The target is the flagella basal body P-ring formation protein FlgA, from Pseudomonadota.

Target sequence: MTRCLSFLAWMALSSVALAQTDADALRASAAEFLQSQVAGMPGQASIEVGQVDPRLALAPCAAHEAFLPPGSRAWGRINVGVRCYSGASWTIYIPSRVRLDGEYLVAARALGRGQVIAEGDYGFVRGDLTELPPNMITDPQQVIGLSVNVSIGAGQPLRADWLRAPVAVQQGQIVKIFARGTGFSVSHDGRALASAQPGQTVQVRTGGGQVVSGVARPGGLVEVVY

Starting binder sequence: DRNKEKFEKILKELEESIGKKPSKEKIEEAIDILFDKGGFSKEEKIEYAQKMARILRKIKKESPDFEDAGYYLIKLMVKQNQ

The two are predicted to dock like this:
């Protein structure tokens, strides 16, 4: 009686576990899929997969796969699709939440427009990265050497749209125009008509009012390219 | 040929203007003849461009009131390498 009842109770729990295992298998598939989708992202992922609606009457499934709906991102509050492709044909969506616990950059002090960011100019704050604007910065290598294009107060999060690449030449700057050719080379002074980053084309006006185009180089140089 | 004589005449005029203020219009006409109108061979273009560059370098050094000598040297080099 006692061992047979324990075995029969075990078999009854196994029958309930098989029905629960089907829902758990779908949820596990969604969790594994989300884990793979966030594996390159900054911070520590925390994945919460919701319940499969118990009112759904799903035909027995031999094979299923998880996916993201087109245009869906893999973090924050999302719906993970799970579809059966063998033994039945159905699709469900499981509400899920992905958090990313990590650090992001803030200004350590007030930063003025045109200031180039150095290592003493930023600090880190910890939080859920999925709740921040998408242009927040988590890697200091993405900010060191860039210039600030708006005033930033101390403690404000650094945003990528507030930063720009340093210029090689500035509008109005006196630059040296350099050209090399077969049999000779020249160097001549002129005034840049626009700001340009390294490798960008810029027009330069010479003292006589003529305009020359060339490629901006660091150190106030403009190289004429053939 | 007429374009060659015209070009050489302009070079003589530019050479005589060393230490003075040369004509921009004559420099531009010479460049136009050399590269666009004159029908010179590749070898002739190289030779004449070098002659013109030597004159423009002297003008750049000795005619400080003519600010465009460096520009025309650059223009000459660009045209030669196109």
């Amino acid at each position: 009686m006692t061992r047979c009842l324990s075995f029969l109770a075990w078999m009854a729990l196994s029958s309930v576990a098989l029905a629960q295992t089907d829902a758990d298998a779908l949820r596990a598939s969604a969790a594994e899929f989300l884990q793979s989708q966030v594996a390159g992202m900054p911070g520590q992922a925390s994945i919460e997969v919701g319940q499969v609606d118990p009112r759904l009457a799903l035909a027995p499934c031999a094979a299923h796969e998880a996916f993201l709906p087109p245009g869906s991102r893999a973090w924050g509050r999302i719906n993970v699709g799970v579809r059966c492709y063998s033994g039945a044909s159905w699709t469900i969506y499981i509400p899920s939440r992905v958090r990313l616990d990590g650090e992001y950059l803030v200004a350590a002090r007030a930063l003025g427009r045109g200031q180039v960011i150095a290592e003493g100019d930023y600090g880190f704050v910890r939080g859920d990265l999925t709740e921040l604007p998408p242009n927040m910065i988590t890697d200091p290598q993405q900010v060191i050497g860039l210039s600030v294009n708006v005033s930033i107060g101390a403690g404000q999060p650094l945003r990528a749209d507030w930063l720009r690449a340093p210029v090689a030449v500035q509008q109005g700057q006196i630059v040296k125009i350099f050209a090399r050719g077969t049999g000779f080379s020249v160097s001549h002074d002129g005034r840049a008509l626009a700001s340009a980053q390294p490798g960008q084309t810029v027009q330069v006006r010479t003292g006589g009012g003529q305009v020359v185009s060339g490629v901006a180089r660091p150190g106030g140089l403009v190289e004429v390219v053939y | 040929d007429r374009n060659k004589e015209k070009f050489e005449k302009i070079l003589k005029e530019l050479e005589e203007s060393i230490g003075k203020k040369p004509s921009k219009e004559k420099i531009e006409e010479a460049i136009d003849i050399l590269f666009d109108k004159g029908g010179f061979s590749k070898e002739e273009k190289i030779e004449y461009a070098q002659k013109m560059a030597r004159i423009l370098r002297k003008i750049k050094k000795e005619s400080p009131d003519f600010e465009d000598a460096g520009y025309y040297l650059i223009k000459l080099m660009v045209k030669q390498n196109q």

All structures and binding effects described here are computed predictions, not experimental measurements.

## Round 1: R57→F

The binder mutation R57→F is predicted to improve binding. In helix 3, the arginine lies against target F184, whereas the phenylalanine meets target V186. Binder I74 also gains contact with target A179 and V224, while binder A53, E67 and M77 lose target F184, G207 and G181, respectively. An aromatic ring probably suits this nonpolar stretch of target strand better than a charged side chain does. The variant becomes the parent sequence.

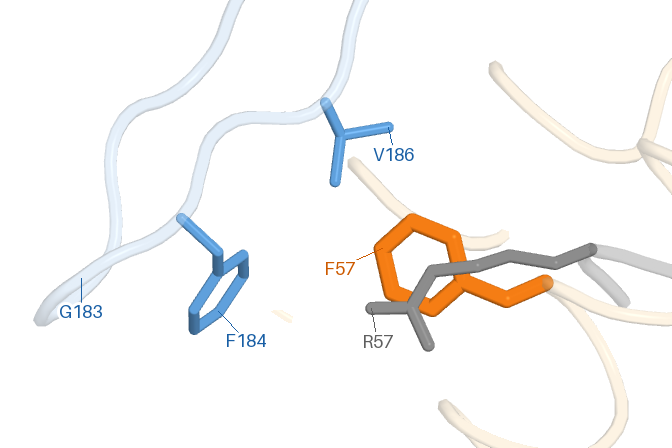
R57→F, with the old side chain in gray, the new one in orange, and target G183, F184 and V186 in blue. Throughout, dashed lines are the polar contacts of just the one model drawn; only those that persist from model to model count as bonds in the text.

## Round 2: D68→G

D68→G is computed to be unfavorable. The helix 4 aspartate only grazes target H188, G208 and Q210, and glycine keeps just the faint contact with H188. Since glycine is a poor helix former, the cost may come from a looser helix as well as from these marginal contacts. The parent sequence keeps D68.

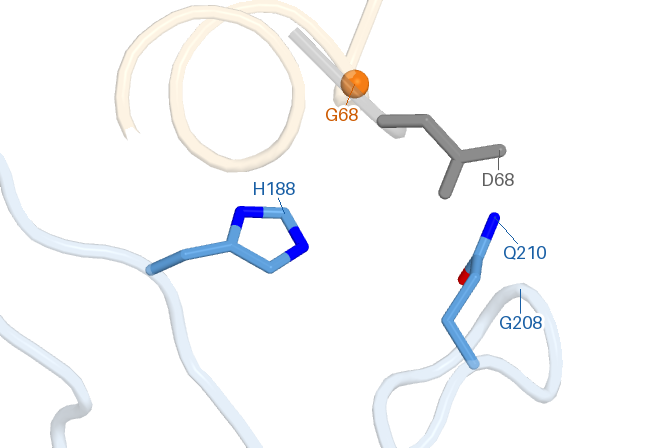
D68→G beside target H188, G208 and Q210.

## Round 3: K12→E and M77→W

With K12→E and M77→W, the modelled interface improves. Position 12, in helix 1, makes no lasting target contact with either side chain. In helix 4, tryptophan keeps the methionine's contacts with target A179, R180, F184 and Y226, exchanges V186 for V224, and hydrogen-bonds to the F184 backbone. Binder Q50, A53 and K60 gain contact with target G183, F184 and H188, respectively, while binder I74 loses target A179.

The indole offers both a broad nonpolar face and a hydrogen-bond donor, which could explain the gain, although neither mutation is tested alone. Both enter the parent sequence.

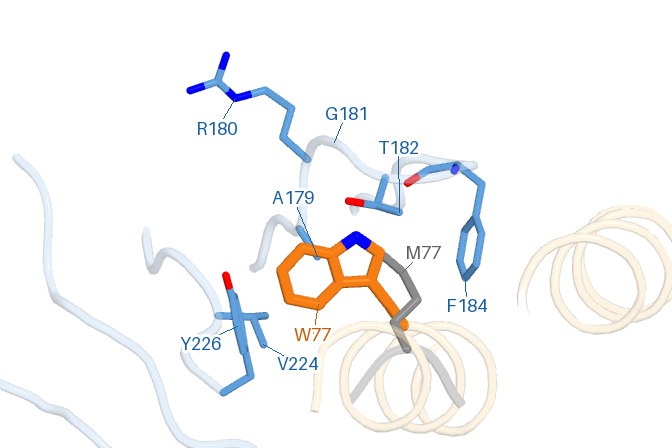
M77→W among target A179, R180, F184, V224 and Y226.

## Round 4: K6→E

K6→E is predicted to impair binding severely. Neither lysine nor glutamate at this helix 1 position stays in touch with the target, so the contacts do not explain the result. The charge reversal might disturb the binder's own electrostatics. The mutation is dropped.

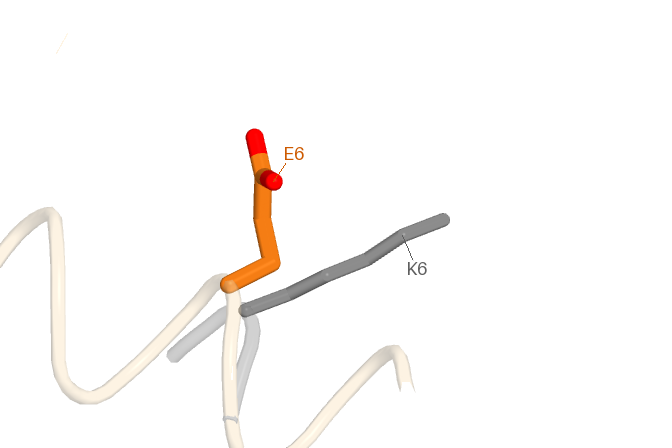
K6→E, with no target residue near enough to be drawn.

## Round 5: G70→Y and I74→M

Together, G70→Y and I74→M are predicted to destabilize the complex greatly. In helix 4 of the parent, G70 sits lightly against target V186 and H188, and I74 nestles among target I177, V186, V212 and V224. The variant cannot be placed reliably on the target, so its contacts are unknown. Tyrosine may crowd the helix's close approach, or flexible methionine may fit the aliphatic patch less well than branched isoleucine. Neither is kept.

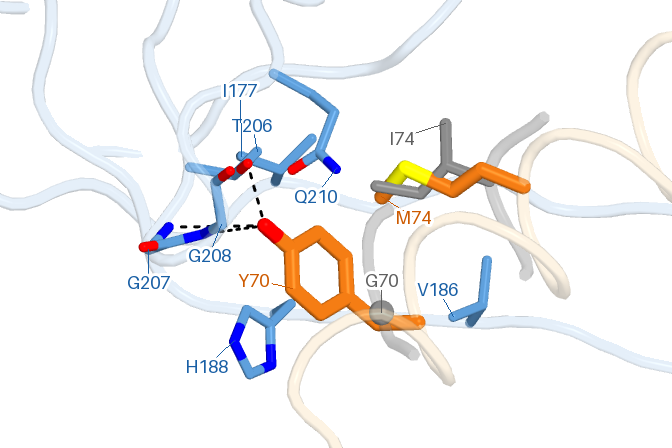
G70→Y and I74→M near target I177, V186, H188 and Q210.

## Round 6: Q82→E

Q82→E is computed to be strongly unfavorable. The binder's C-terminal glutamine brushes target Y226, and glutamate has no persistent contact. So small a loss hardly accounts for the outcome, though an extra negative charge beside the terminal carboxylate may contribute. The parent sequence stands.

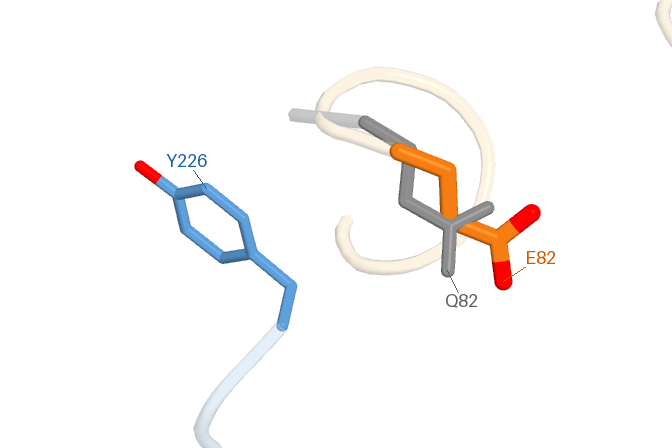
Q82→E next to target Y226.

## Round 7: Q50→K

The modelled interface deteriorates sharply with Q50→K. The helix 3 glutamine rests against target G183, a contact that lysine does not hold. Binder A53, K60 and I74 also lose target F184, H188 and V212, respectively, although binder W77 gains target G181. These scattered changes suggest that replacing the glutamine alters how the binder sits. Q50 stays.

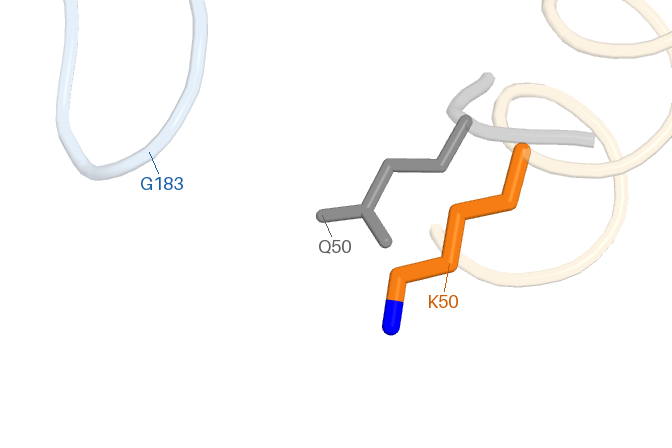
Q50→K with target G183.

## Round 8: A53→H and N81→S

The pair A53→H and N81→S is predicted to impair binding greatly. In the parent, A53 in helix 3 lies against target F184, while N81 in helix 4 hydrogen-bonds to target T182 and touches Y226. No dependable bound arrangement emerges for the variant. Histidine may be too large for the space beside F184, and serine may be too short to replace the asparagine, but their effects cannot be separated. Both are discarded.

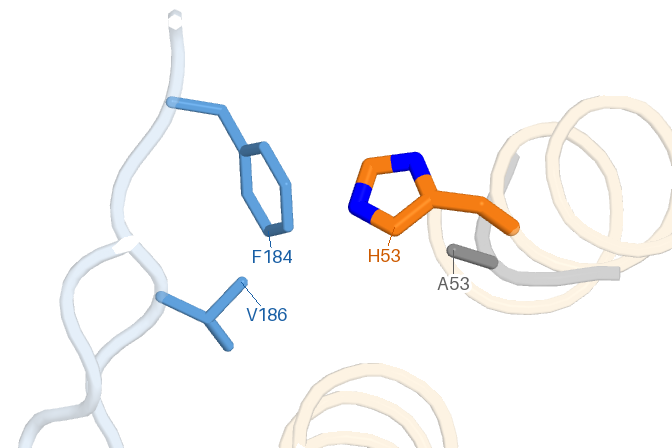
A53→H beside target F184 and V186.

## Round 9: Q50→L

Q50→L is predicted to destabilize the complex markedly. Like lysine, leucine gives up the contact with target G183, and here binder Q80 also loses its hydrogen bond to the target T182 backbone. Because a neutral replacement also fares badly, added charge cannot be the whole explanation at this position. Glutamine's uncharged, polar amide may suit the edge of this target loop, and it remains in the parent sequence.

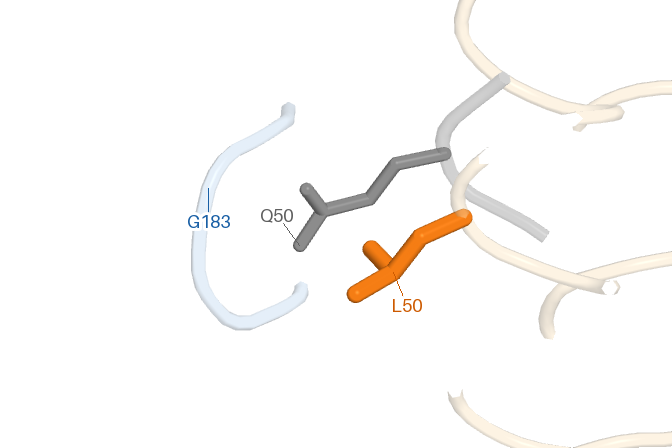
Q50→L with target G183.

## Round 10: K60→L

K60→L is computed to be highly unfavorable. The lysine extends from helix 3 to lie along target H188, which leucine only skims. Binder Q50 also loses target G183, and binder Q80 loses its hydrogen bond to the target T182 backbone. Lysine's reach and polar tip probably suit the histidine's surroundings better than a shorter, branched hydrocarbon does. K60 is retained.

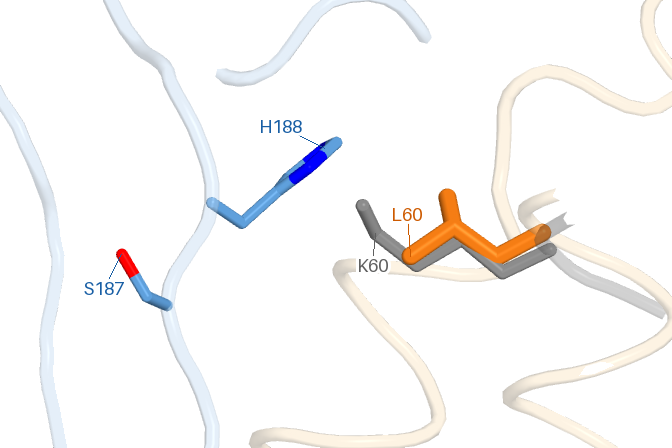
K60→L near target S187 and H188.

## Round 11: L76→P and Q82→S

With L76→P and Q82→S, the modelled interface deteriorates severely. The parent's L76 contacts target F184 from helix 4, and its Q82 lightly touches target Y226. The variant's position on the target is uncertain. Proline lacks the backbone NH that a helix needs and plausibly distorts this main binding helix, though the serine may also contribute. Neither mutation is carried forward.

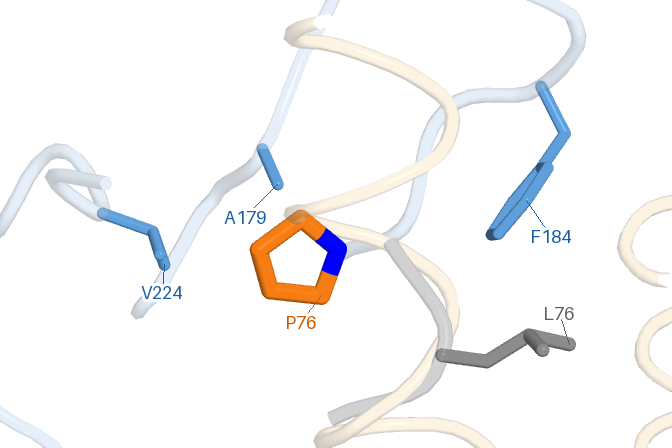
L76→P, with the variant laid onto the parent's pose, near target A179, F184 and V224.

## Round 12: F57→N, E67→H and I74→L

The combination of F57→N, E67→H and I74→L is predicted to impair binding substantially. Binder F57 covers target F184 and V186, whereas asparagine only grazes S185. In helix 4, E67 rests on target G207, while histidine makes only glancing contact with target H188, G207 and G208. Leucine at 74 keeps target I177, V186 and V212 but loses V224.

Elsewhere, binder K60 trades its contact with target H188 for a hydrogen bond to the S187 backbone, and binder W77 gains target V186 but loses its hydrogen bond to F184. Reduced nonpolar coverage at 57 is a plausible cause, consistent with round 1, but it is not isolated here. The parent sequence is unchanged.

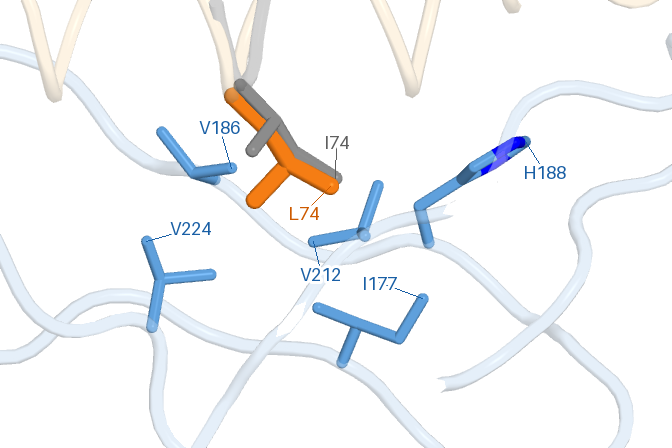
I74→L among target I177, V186, H188, V212 and V224.

## Round 13: A49→R and Y71→F

A49→R with Y71→F is computed to be very unfavorable. In the parent, A49 in helix 3 just reaches target F184, and Y71 in helix 4 lies across target Q210 and V212. The variant has no trustworthy placement. Arginine may crowd the approach to F184, or the tyrosine hydroxyl may matter beside polar Q210. Both mutations are dropped.

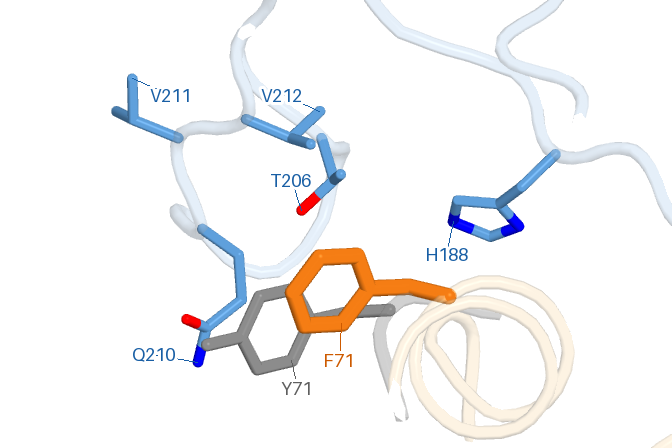
Y71→F near target H188, T206, Q210 and V212.

## Round 14: K60→S, Y71→D and Q80→V

K60→S, Y71→D and Q80→V together are predicted to destabilize the complex severely. They replace the lysine against target H188, the ring over target Q210 and V212, and the helix 4 glutamine that hydrogen-bonds to the target T182 backbone. The new complex is too uncertain to assign contacts. Serine and aspartate offer less reach and surface, and valine's side chain cannot hydrogen-bond, so any of them could contribute. None is adopted.

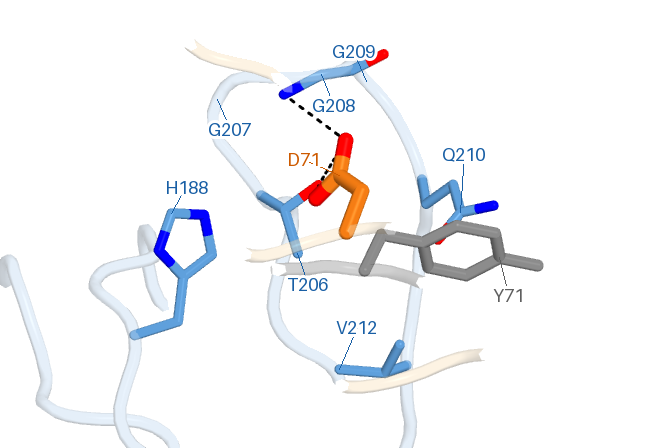
Y71→D near target H188, G207, G208, Q210 and V212.

## Round 15: F57→K, Y71→Q and I74→L

With F57→K, Y71→Q and I74→L, the modelled interface deteriorates greatly. The parent residues cover much of the target's nonpolar strand surface, including I177, F184, V186, V212 and V224, and the variant finds no well-defined binding mode. Exchanging aromatic rings for flexible polar chains probably reduces that coverage. I74→L again appears only with other mutations, so its own effect is unknown. The parent sequence carries on.

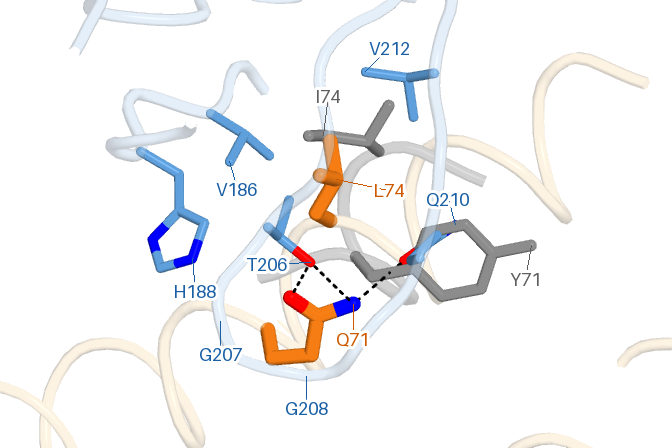
Y71→Q and I74→L with target V186, H188, Q210 and V212.

## Round 16: Q50→R and Q82→E

Q50→R with Q82→E is predicted to impair binding heavily. Arginine loses the contact with target G183, and glutamate loses the faint one with target Y226. Binder A53, K60 and I74 also part from target F184, H188 and V186, respectively. The pattern resembles that of Q50→K, but Q82→E is strongly unfavorable in the model by itself, so the arginine's share is unclear. Both glutamines stay.

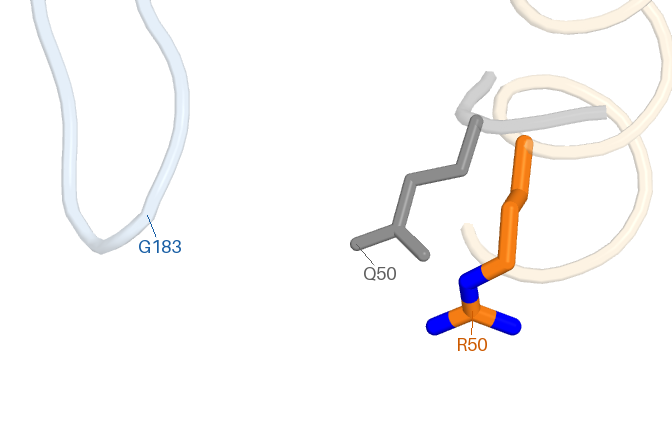
Q50→R with target G183.

## Round 17: M52→L, E67→D and W77→A

M52→L, E67→D and W77→A together are predicted to stabilize the complex. Position 52, in helix 3, has no lasting target contact before or after. Aspartate at 67 keeps the glutamate's contact with target G207 and adds hydrogen bonds to the G207 and G208 backbone. It also hydrogen-bonds to target H188, including through its own backbone. The shorter side chain may hold the carboxylate at a better distance from this glycine-rich loop.

Alanine at 77 still touches target F184 but gives up the tryptophan's hydrogen bond and its contacts with target A179, R180, V224 and Y226. Binder L73, I74 and Q80 gain contact with target F184, A179 and T182, respectively. Meanwhile, binder Q50 loses target G183, and binder I74 loses target V186 and V224. The new hydrogen bonds may outweigh the lost ring, or alanine may let the helix settle differently. No mutation can be credited alone, and all three are kept.

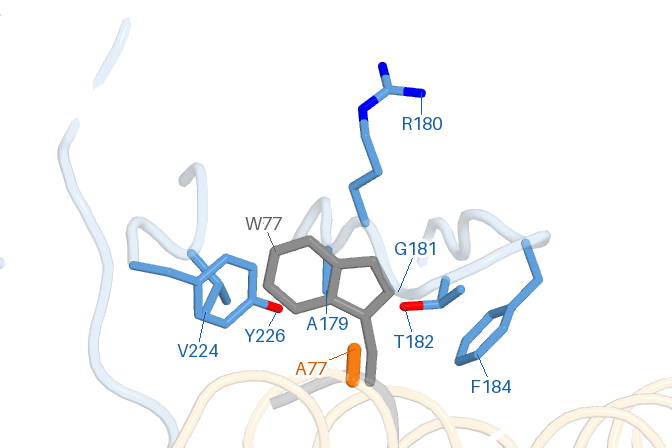
W77→A among target A179, R180, F184, V224 and Y226.

## The resulting design

The round 17 variant is the best overall and is predicted to bind far better than the starting binder, with a confidently modelled interface. Relative to the start, it carries K12→E, M52→L, R57→F, E67→D and M77→A.

Final binder sequence: DRNKEKFEKILEELEESIGKKPSKEKIEEAIDILFDKGGFSKEEKIEYAQKLARILFKIKKESPDFDDAGYYLIKLAVKQNQ

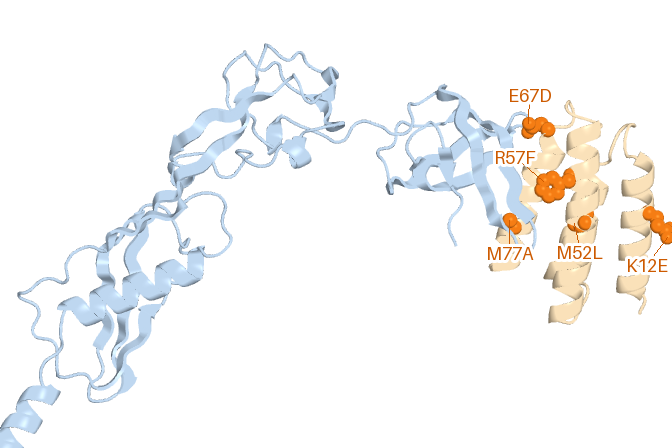
The final complex, with the target in pale blue, the binder in pale orange, and side chains that differ from the start as orange spheres.

## What FlgA wants from a binder

The predictions favor a nonpolar face on binder helices 3 and 4, laid across the target's strands. Phenylalanine at binder position 57, over target F184 and V186, is the only gain shown by a single mutation. Small A53 and A77 and aliphatic L73 and L76 on the binder also gather around target F184. Binder I74 supplies a branched hydrocarbon to target I177, A179, H188 and V212, binder Y71 lays a ring over target Q210 and V212, and binder V78 and N81 meet target Y226. Position 77 need not be large, since both tryptophan and alanine occur in improved designs.

Around this face, the predictions favor polar binder residues of suitable length: a short carboxylate at 67 for target H188, G207 and G208, a long lysine at 60 for target H188, and glutamine at 80 for the target T182 backbone. Glutamine is also preferred at binder position 50, although its contact with target G183 is absent from the final complex.

The predictions disfavor lysine or leucine at binder position 50, leucine at 60, glycine at 68, and glutamate at 6 or 82, even though the last two positions have little or no target contact. More tentatively, because the evidence comes from combined mutations, they argue against added bulk at 49, 53 or 70, proline within helix 4, and polar, nonaromatic replacements for the rings at 57 and 71.